The target is lysozyme.

Target sequence: MPYHLLTQFKKPKRTVTRAFLHCSASNKPEHDNPNVIGKWHRERGFSSIGYHFVITKDGSVWTGRDIEFTPAAQQGNNRATIAICLTGLAEFSEAQFKSLRDLCHEINEEYESEITFHGHCEVSAKSCPVFDYRQVLNLSPDGRLNQRSA

Starting minibinder sequence: QITEDDLLGEFDRFAARRPSRREFRRFIRRLRRLARREGMSEAEFEEVADEIRRDYEFMLEHPENFQ

This is the structural model for those sequences.
Amino acid sequence: MPYHLLTQFKKPKRTVTRAFLHCSASNKPEHDNPNVIGKWHRERGFSSIGYHFVITKDGSVWTGRDIEFTPAAQQGNNRATIAICLTGLAEFSEAQFKSLRDLCHEINEEYESEITFHGHCEVSAKSCPVFDYRQVLNLSPDGRLNQRSA
Amino acid sequence: QITEDDLLGEFDRFAARRPSRREFRRFIRRLRRLARREGMSEAEFEEVADEIRRDYEFMLEHPENFQ
Repeated sequence: MPYHLLTQFKKPKRTVTRAFLHCSASNKPEHDNPNVIGKWHRERGFSSIGYHFVITKDGSVWTGRDIEFTPAAQQGNNRATIAICLTGLAEFSEAQFKSLRDLCHEINEEYESEITFHGHCEVSAKSCPVFDYRQVLNLSPDGRLNQRSA
Repeated sequence: QITEDDLLGEFDRFAARRPSRREFRRFIRRLRRLARREGMSEAEFEEVADEIRRDYEFMLEHPENFQ
């Protein structure tokens, strides 16, 4: 089983310039885990779960696709990206948002603030990730993560 | 009209079958022919192909990550 709780983000050797935020599009409790998403993605023909990280409703951060691998998450825009998925559709927990902020700040530090953060909707007709990621992460208009004020 | 992202997507679907090293070498040859036919420069192809080779070798070295 490739899914385990993240302890620390480690920068991959491949080039990364953007991170993309996603939702699983399901509020069902039985879908609140990376195994189900991985099953869906393998059934679609992907070699593994397409997201690098999955943040479940309790705020747990799970590893998914190996960070050295290009994600299968935003068609046409996968190369040089990290993909992060929050389980949910219309409702997300504050624990998920706290974990997302913590993870994105950790990633941003490793890339010396040279990475930008985006919602899937920026490159797709979908409304994914549905939640207001710009507000949650306090992003600049171009997707740069501001330093934490608190 | 083929992009570097399209090539990585082709590899992802191919890798789902857990191909042998021989199958992988044939895949790279086919991919190169496709990229050339679609007008991708040799330098651009080689950069993506190197990334694909790294991914394939990593998958072979860490099969537990892809179950």

Every structure and outcome described here comes from computation, not from measured affinities.

The first step is D5G, and this variant, modelled with the target, is seemingly a much weaker binder. In the parent, the best design so far, Asp5 of helix 1 nestles against the target's Gly76 to Asn78 and hydrogen-bonds to the loop backbone from Gly76 through Arg79. With glycine, no reliable complex emerges. The carboxylate probably anchors the helix to this loop, and glycine also favors helices poorly.

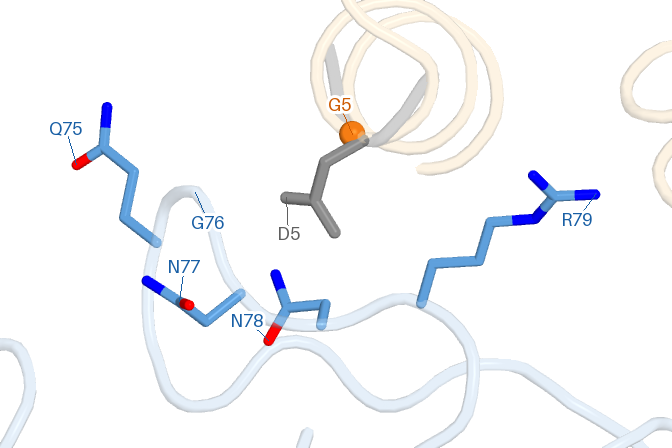
D5G laid onto the parent's pose beside target residues Gln75 to Arg79, with the old side chain in gray, the new one in orange and the target's residues in blue. Only one of the repeated predictions is pictured each time, with dashes for its possible hydrogen bonds; a bond that most other predictions lack is treated as absent in the text.

R54E, when placed in the parent, shifts predicted binding sharply for the worse. The binder's Arg54, in helix 3, has no lasting contact with the target, yet the glutamate variant cannot be placed with any certainty. The contacts do not explain this, though reversing a charge could upset interactions within the binder.

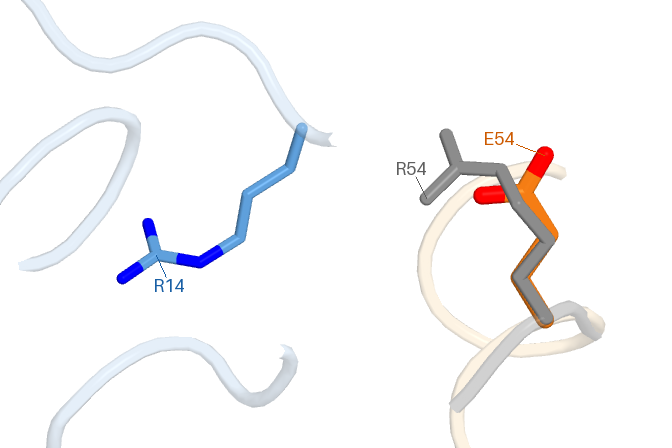
R54E near the target's Arg14.

If the binder is given V48I, it will likely bind far worse. Val48 in helix 3 only grazes the target's Arg79, and with isoleucine the binding mode becomes uncertain. The extra methyl group may crowd the binder's own packing or its approach to Arg79, but so light a contact says little about the cause.

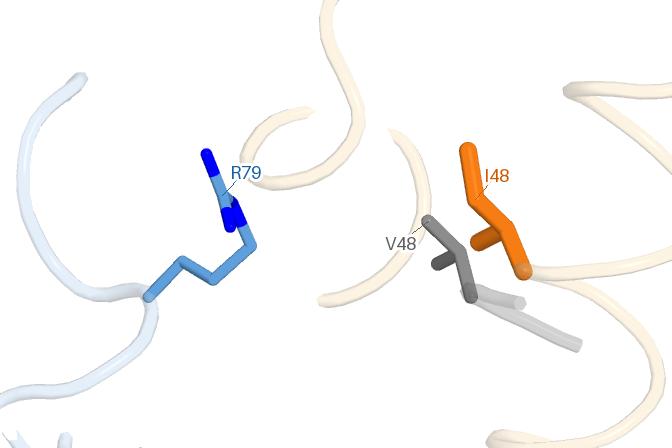
V48I near the target's Arg79.

E47M, in helix 3 of the binder, disfavors binding in the prediction. Glu47 merely brushes the target's Arg79, whereas methionine rests against it. Elsewhere, the binder's Asp5 loses its packing against target Asn77 and its hydrogen bond to the Arg79 backbone, and the binder's Arg18 lets go of the target's Ser47 backbone. The new nonpolar contact apparently does not repay these losses.

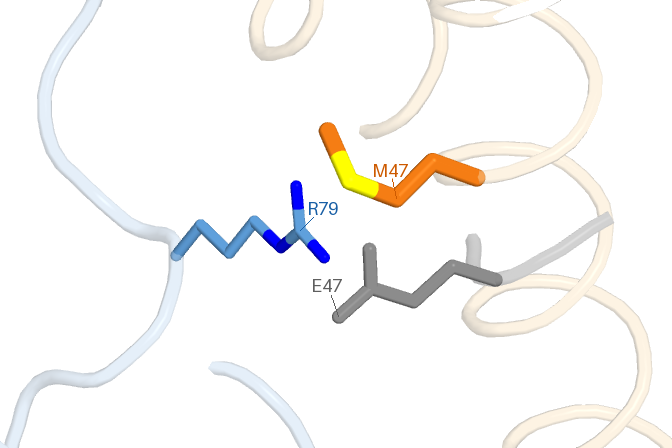
E47M beside the target's Arg79.

Against the target, the E51D variant is predicted to perform worse than the parent. Glu51 in helix 3 forms a salt bridge with the target's Arg79 and a hydrogen bond with its Thr70. Aspartate keeps the salt bridge but drops the hydrogen bond. Being one methylene shorter, it probably lacks the reach to serve both partners.

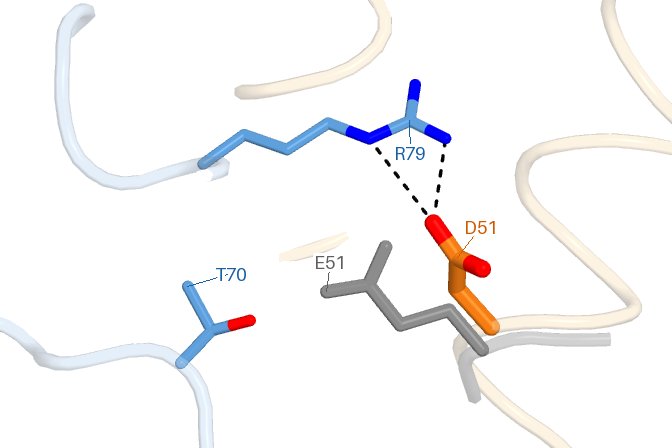
E51D with the target's Thr70 and Arg79.

In the F58A variant, the computed association with the target is far weaker than in the parent. Phe58 in helix 3 lies against the target's Asp66 and Glu68, and the alanine variant finds no dependable placement. Even acidic residues offer carbon atoms to pack against, and a methyl group is probably too small to cover them.

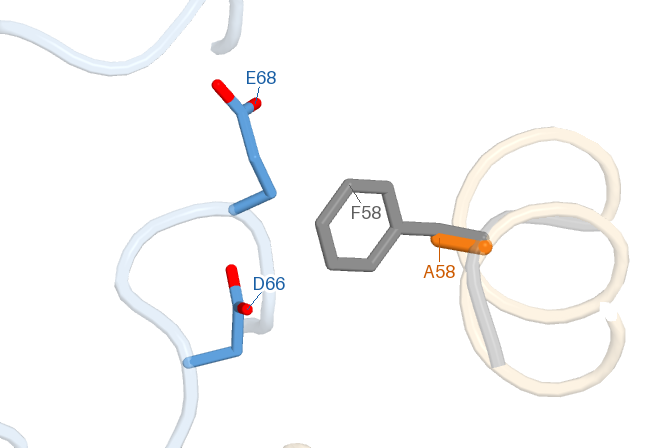
F58A laid onto the parent's pose, with the target's Asp66 and Glu68.

The modelled F58G variant also appears to be a much weaker binder. Glycine removes the side chain that meets the target's Asp66 and Glu68, and again the complex is poorly defined. It may loosen helix 3 too, but the similar result with alanine, a good helix former, points to lost bulk as the shared cause.

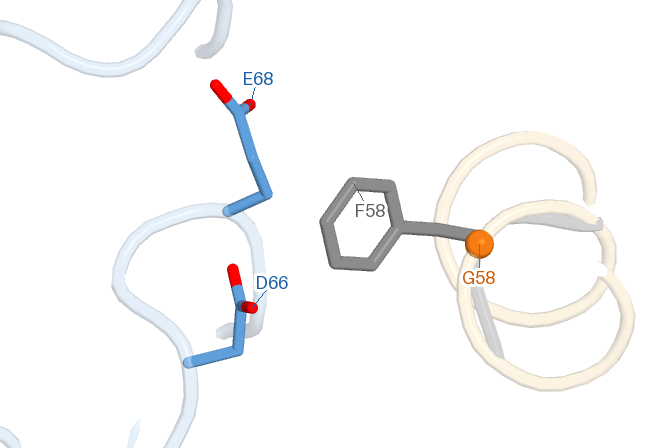
F58G laid onto the parent's pose, with the target's Asp66 and Glu68.

Introducing A16D into the parent moves predicted binding strongly in the unfavorable direction. Ala16 in helix 1 sits against the target's Ser47, while the aspartate variant has no convincing bound arrangement. A snug spot that suits a methyl group may have neither the room nor the water access that a carboxylate needs.

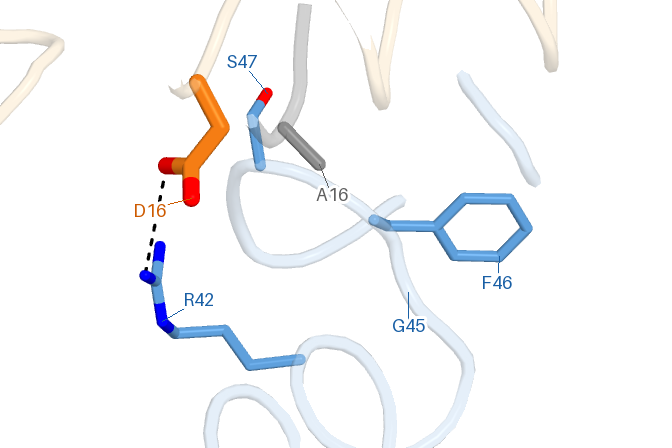
A16D with the target's Arg42, Gly45, Phe46 and Ser47.

Given E4Y, the binder is expected to bind the target less well. Glu4 in helix 1 lies along the target's Arg79 and forms a salt bridge with it. With tyrosine, the binder's position is in doubt. An aromatic ring can stack on arginine, but here that seems a poor substitute for the opposite charge.

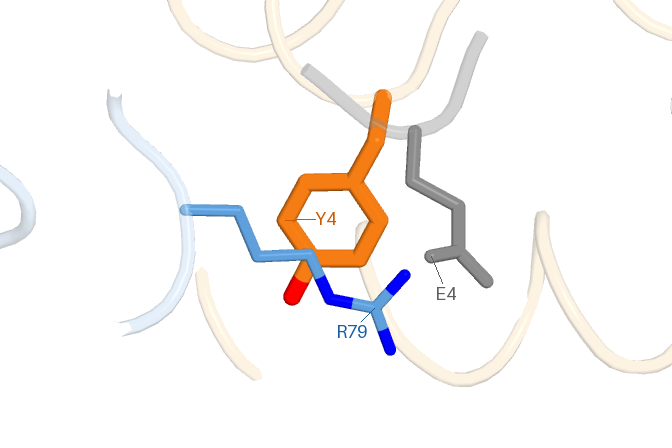
E4Y beside the target's Arg79.

N65L, in the binder's C-terminal loop, works against predicted binding. Asn65 hydrogen-bonds to the target's Asp66, and the leucine variant yields no trustworthy complex. Leucine is similar in size but its side chain cannot donate a hydrogen bond, so it may present a greasy surface to a carboxylate that prefers a polar partner or water.

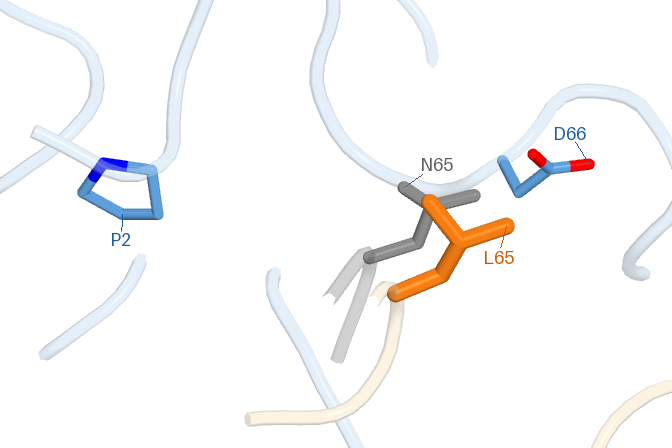
N65L with the target's Pro2 and Asp66.

The D12T variant fares far worse than the parent in the modelling. Asp12 in helix 1 hydrogen-bonds to the side chain and backbone of the target's Ser47 and forms a salt bridge with its Arg65. With threonine, the docking is unresolved. A neutral hydroxyl cannot replace the salt bridge and is unlikely to sustain the same hydrogen-bond network.

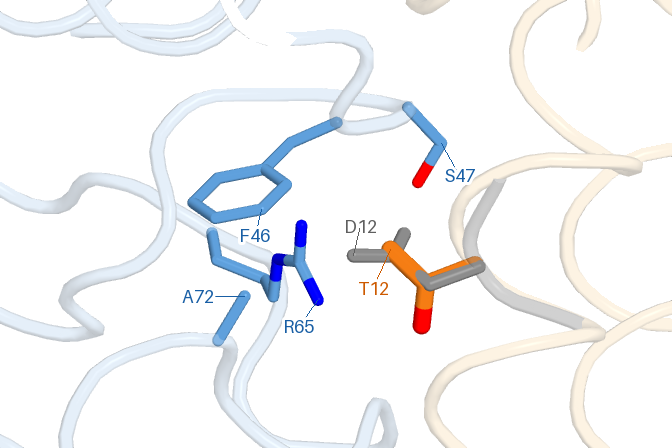
D12T laid onto the parent's pose, with the target's Phe46, Ser47, Arg65 and Ala72.

With F11L, the predicted hold on the target is much weaker than the parent's. Phe11 in helix 1 makes no persistent target contact, yet the leucine variant lacks a clear binding mode. The contacts offer no explanation. One possibility is that the ring supports the binder's fold and so positions its neighbor Asp12.

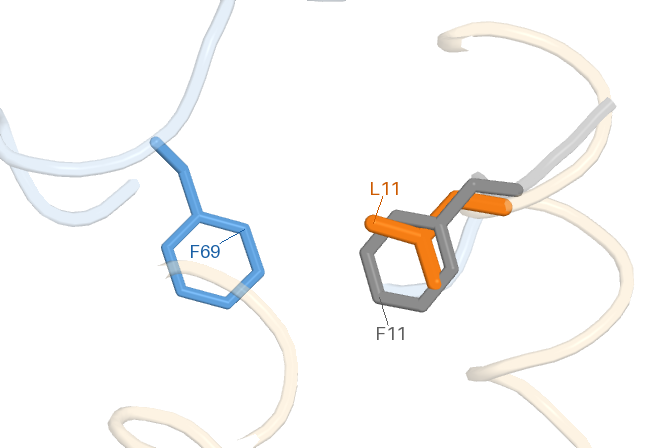
F11L near the target's Phe69.

Modelled in complex with the target, E51L looks like a far weaker binder. Leucine can reproduce neither Glu51's hydrogen bond to target Thr70 nor its salt bridge to target Arg79, and no firm placement is found. Aspartate, which keeps the salt bridge, costs less, suggesting that both charge and reach matter at this position.

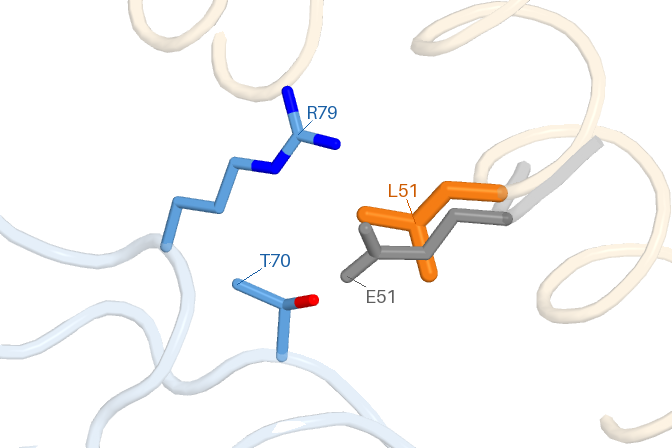
E51L with the target's Thr70 and Arg79.

Q67W, placed in the parent, shifts computed binding unfavorably. Gln67, the binder's terminal residue, hydrogen-bonds through its backbone to the target's Arg42, and with tryptophan the bound arrangement becomes unreliable. That bond does not itself need a glutamine side chain, so the effect may be indirect, with the bulky ring changing how the tail lies.

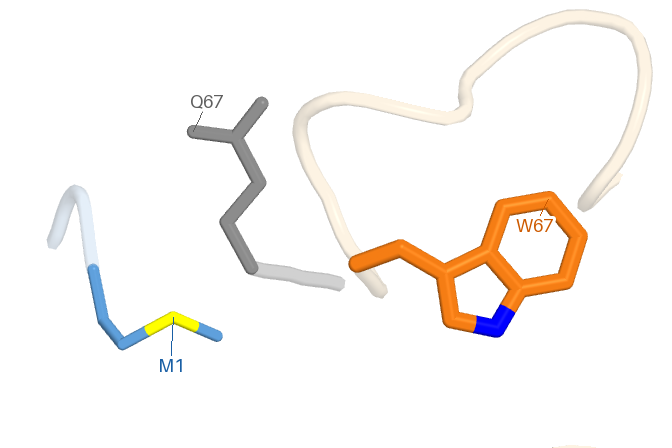
Q67W near the target's Met1.

If the binder carries F58I, it will likely bind the target better. Where phenylalanine meets the target's Asp66 and Glu68, isoleucine meets Glu68 and Phe69, trading an acidic neighbor for a hydrophobic one. Together with the alanine and glycine results, this suggests that the position needs nonpolar bulk but not an aromatic ring. F58I is carried forward into the new parent.

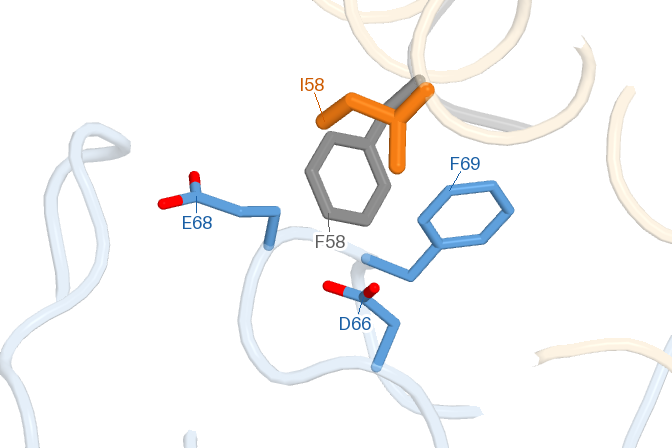
F58I with the target's Asp66, Glu68 and Phe69.

R18Q, in the loop after helix 1, is predicted to disfavor binding. Arg18 hydrogen-bonds to the backbone of the target's Ser47, whereas the shorter, neutral glutamine holds no regular contact, perhaps for lack of reach. The binder's tail changes too: its Phe66 leaves target Asp66 and meets target Ser47, and its Asn65 loses the hydrogen bond to Asp66. The parent keeps Arg18.

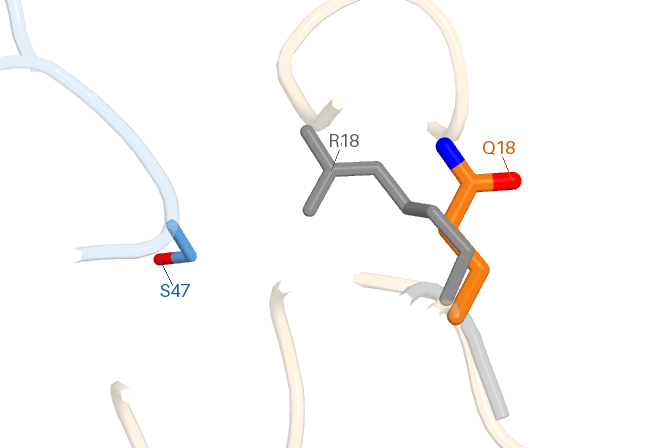
R18Q near the target's Ser47.

Against the target, the E10R variant is computed to outperform the parent. Neither glutamate nor arginine at this helix 1 position keeps up a target contact. Farther away, the binder's Glu64 gains a backbone-to-backbone hydrogen bond with the target's Met1, while its Asn65 loses the bond to target Asp66. This exchange does not clearly explain the gain, which might reflect a better charge balance along an acid-rich helix. E10R joins F58I in the parent.

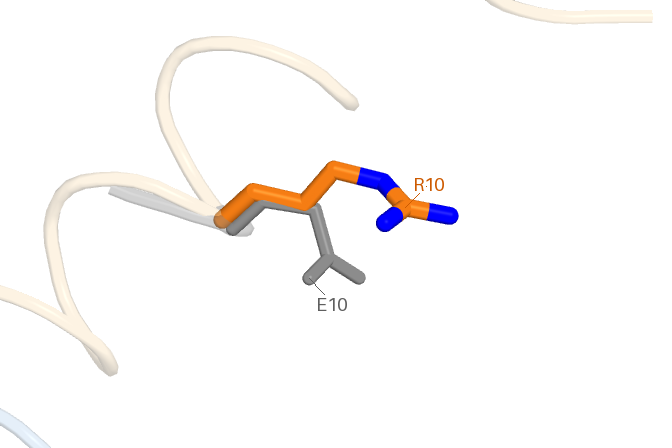
E10R, with no target residue close enough to be drawn.

In the D55A variant, predicted binding is stronger than in the parent. Both aspartate and alanine at this helix 3 position rest on the target's Phe69, but alanine plausibly suits the ring better, takes a negative charge away from the vicinity of target Glu68 and favors the helix. The binder's Asp5 also regains a hydrogen bond to the target's Asn77 backbone, and its Arg54 settles against target Lys13, while the bond from binder Glu64 to target Met1 disappears. D55A is kept.

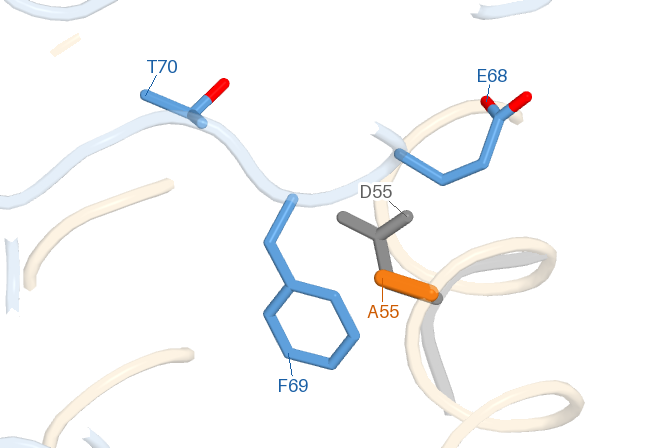
D55A with the target's Glu68, Phe69 and Thr70.

The F66L variant, modelled with the target, is seemingly a much weaker binder. In the parent, Phe66 of the C-terminal loop leans on the target's Phe69 and hydrogen-bonds through its backbone to target Arg42. Leucine only skims target Ser47. The binder's Met59 also comes away from Phe69, and its Arg54 from Lys13. The aromatic ring probably holds together the hydrophobic cluster around Phe69, and the parent retains it.

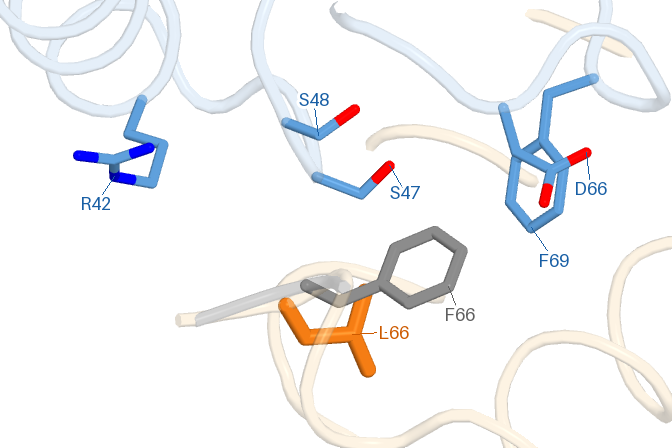
F66L with the target's Arg42, Ser47, Ser48, Asp66 and Phe69.

The best design overall is E10R/D55A/F58I, which has a confidently modelled interface and is predicted to bind far better than the starting design.

Final sequence: QITEDDLLGRFDRFAARRPSRREFRRFIRRLRRLARREGMSEAEFEEVADEIRRAYEIMLEHPENFQ

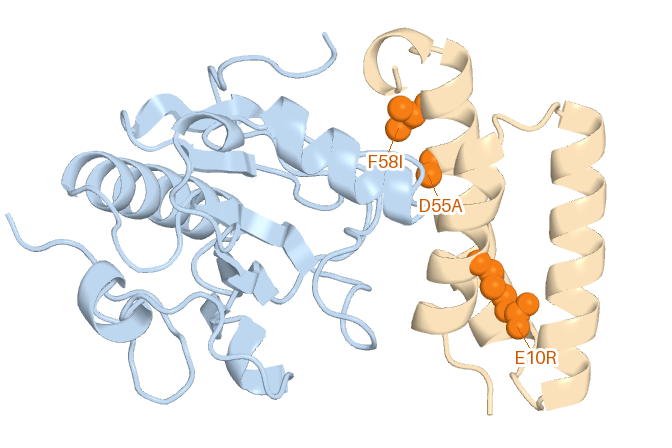
The whole final complex, with the target in pale blue, the binder in pale orange and the side chains that differ from the start as orange spheres.

The predictions favor a binder that meets this target's polar loops with well-placed carboxylates. The binder's Asp5 holds the target backbone from Gly76 to Arg79, and its Asp12 joins target Ser47 and Arg65. Binder Glu4 and Glu51 pair with target Arg79, with Glu51 long enough to reach Thr70 as well, and binder Leu8 packs against those same target residues. Beside the target's Ser47, the models prefer a small Ala16 and a long, hydrogen-bonding Arg18, even though the latter lies near the like-charged target Arg42.

Around the target's Phe69, the predictions favor nonpolar side chains from the binder: a small Ala55, a branched Ile58, Met59 and an aromatic Phe66, with the tail's backbone bonding to target Arg42. They argue against neutralizing the anchoring acids, shortening Glu51, putting a charge at position 16, stripping the bulk from position 58 or swapping the tail's residues for leucine or tryptophan. Binder positions with little direct contact also need care, since the models prefer Phe11, Glu47, Val48 and Arg54 to the replacements tried, and arginine to glutamate at position 10.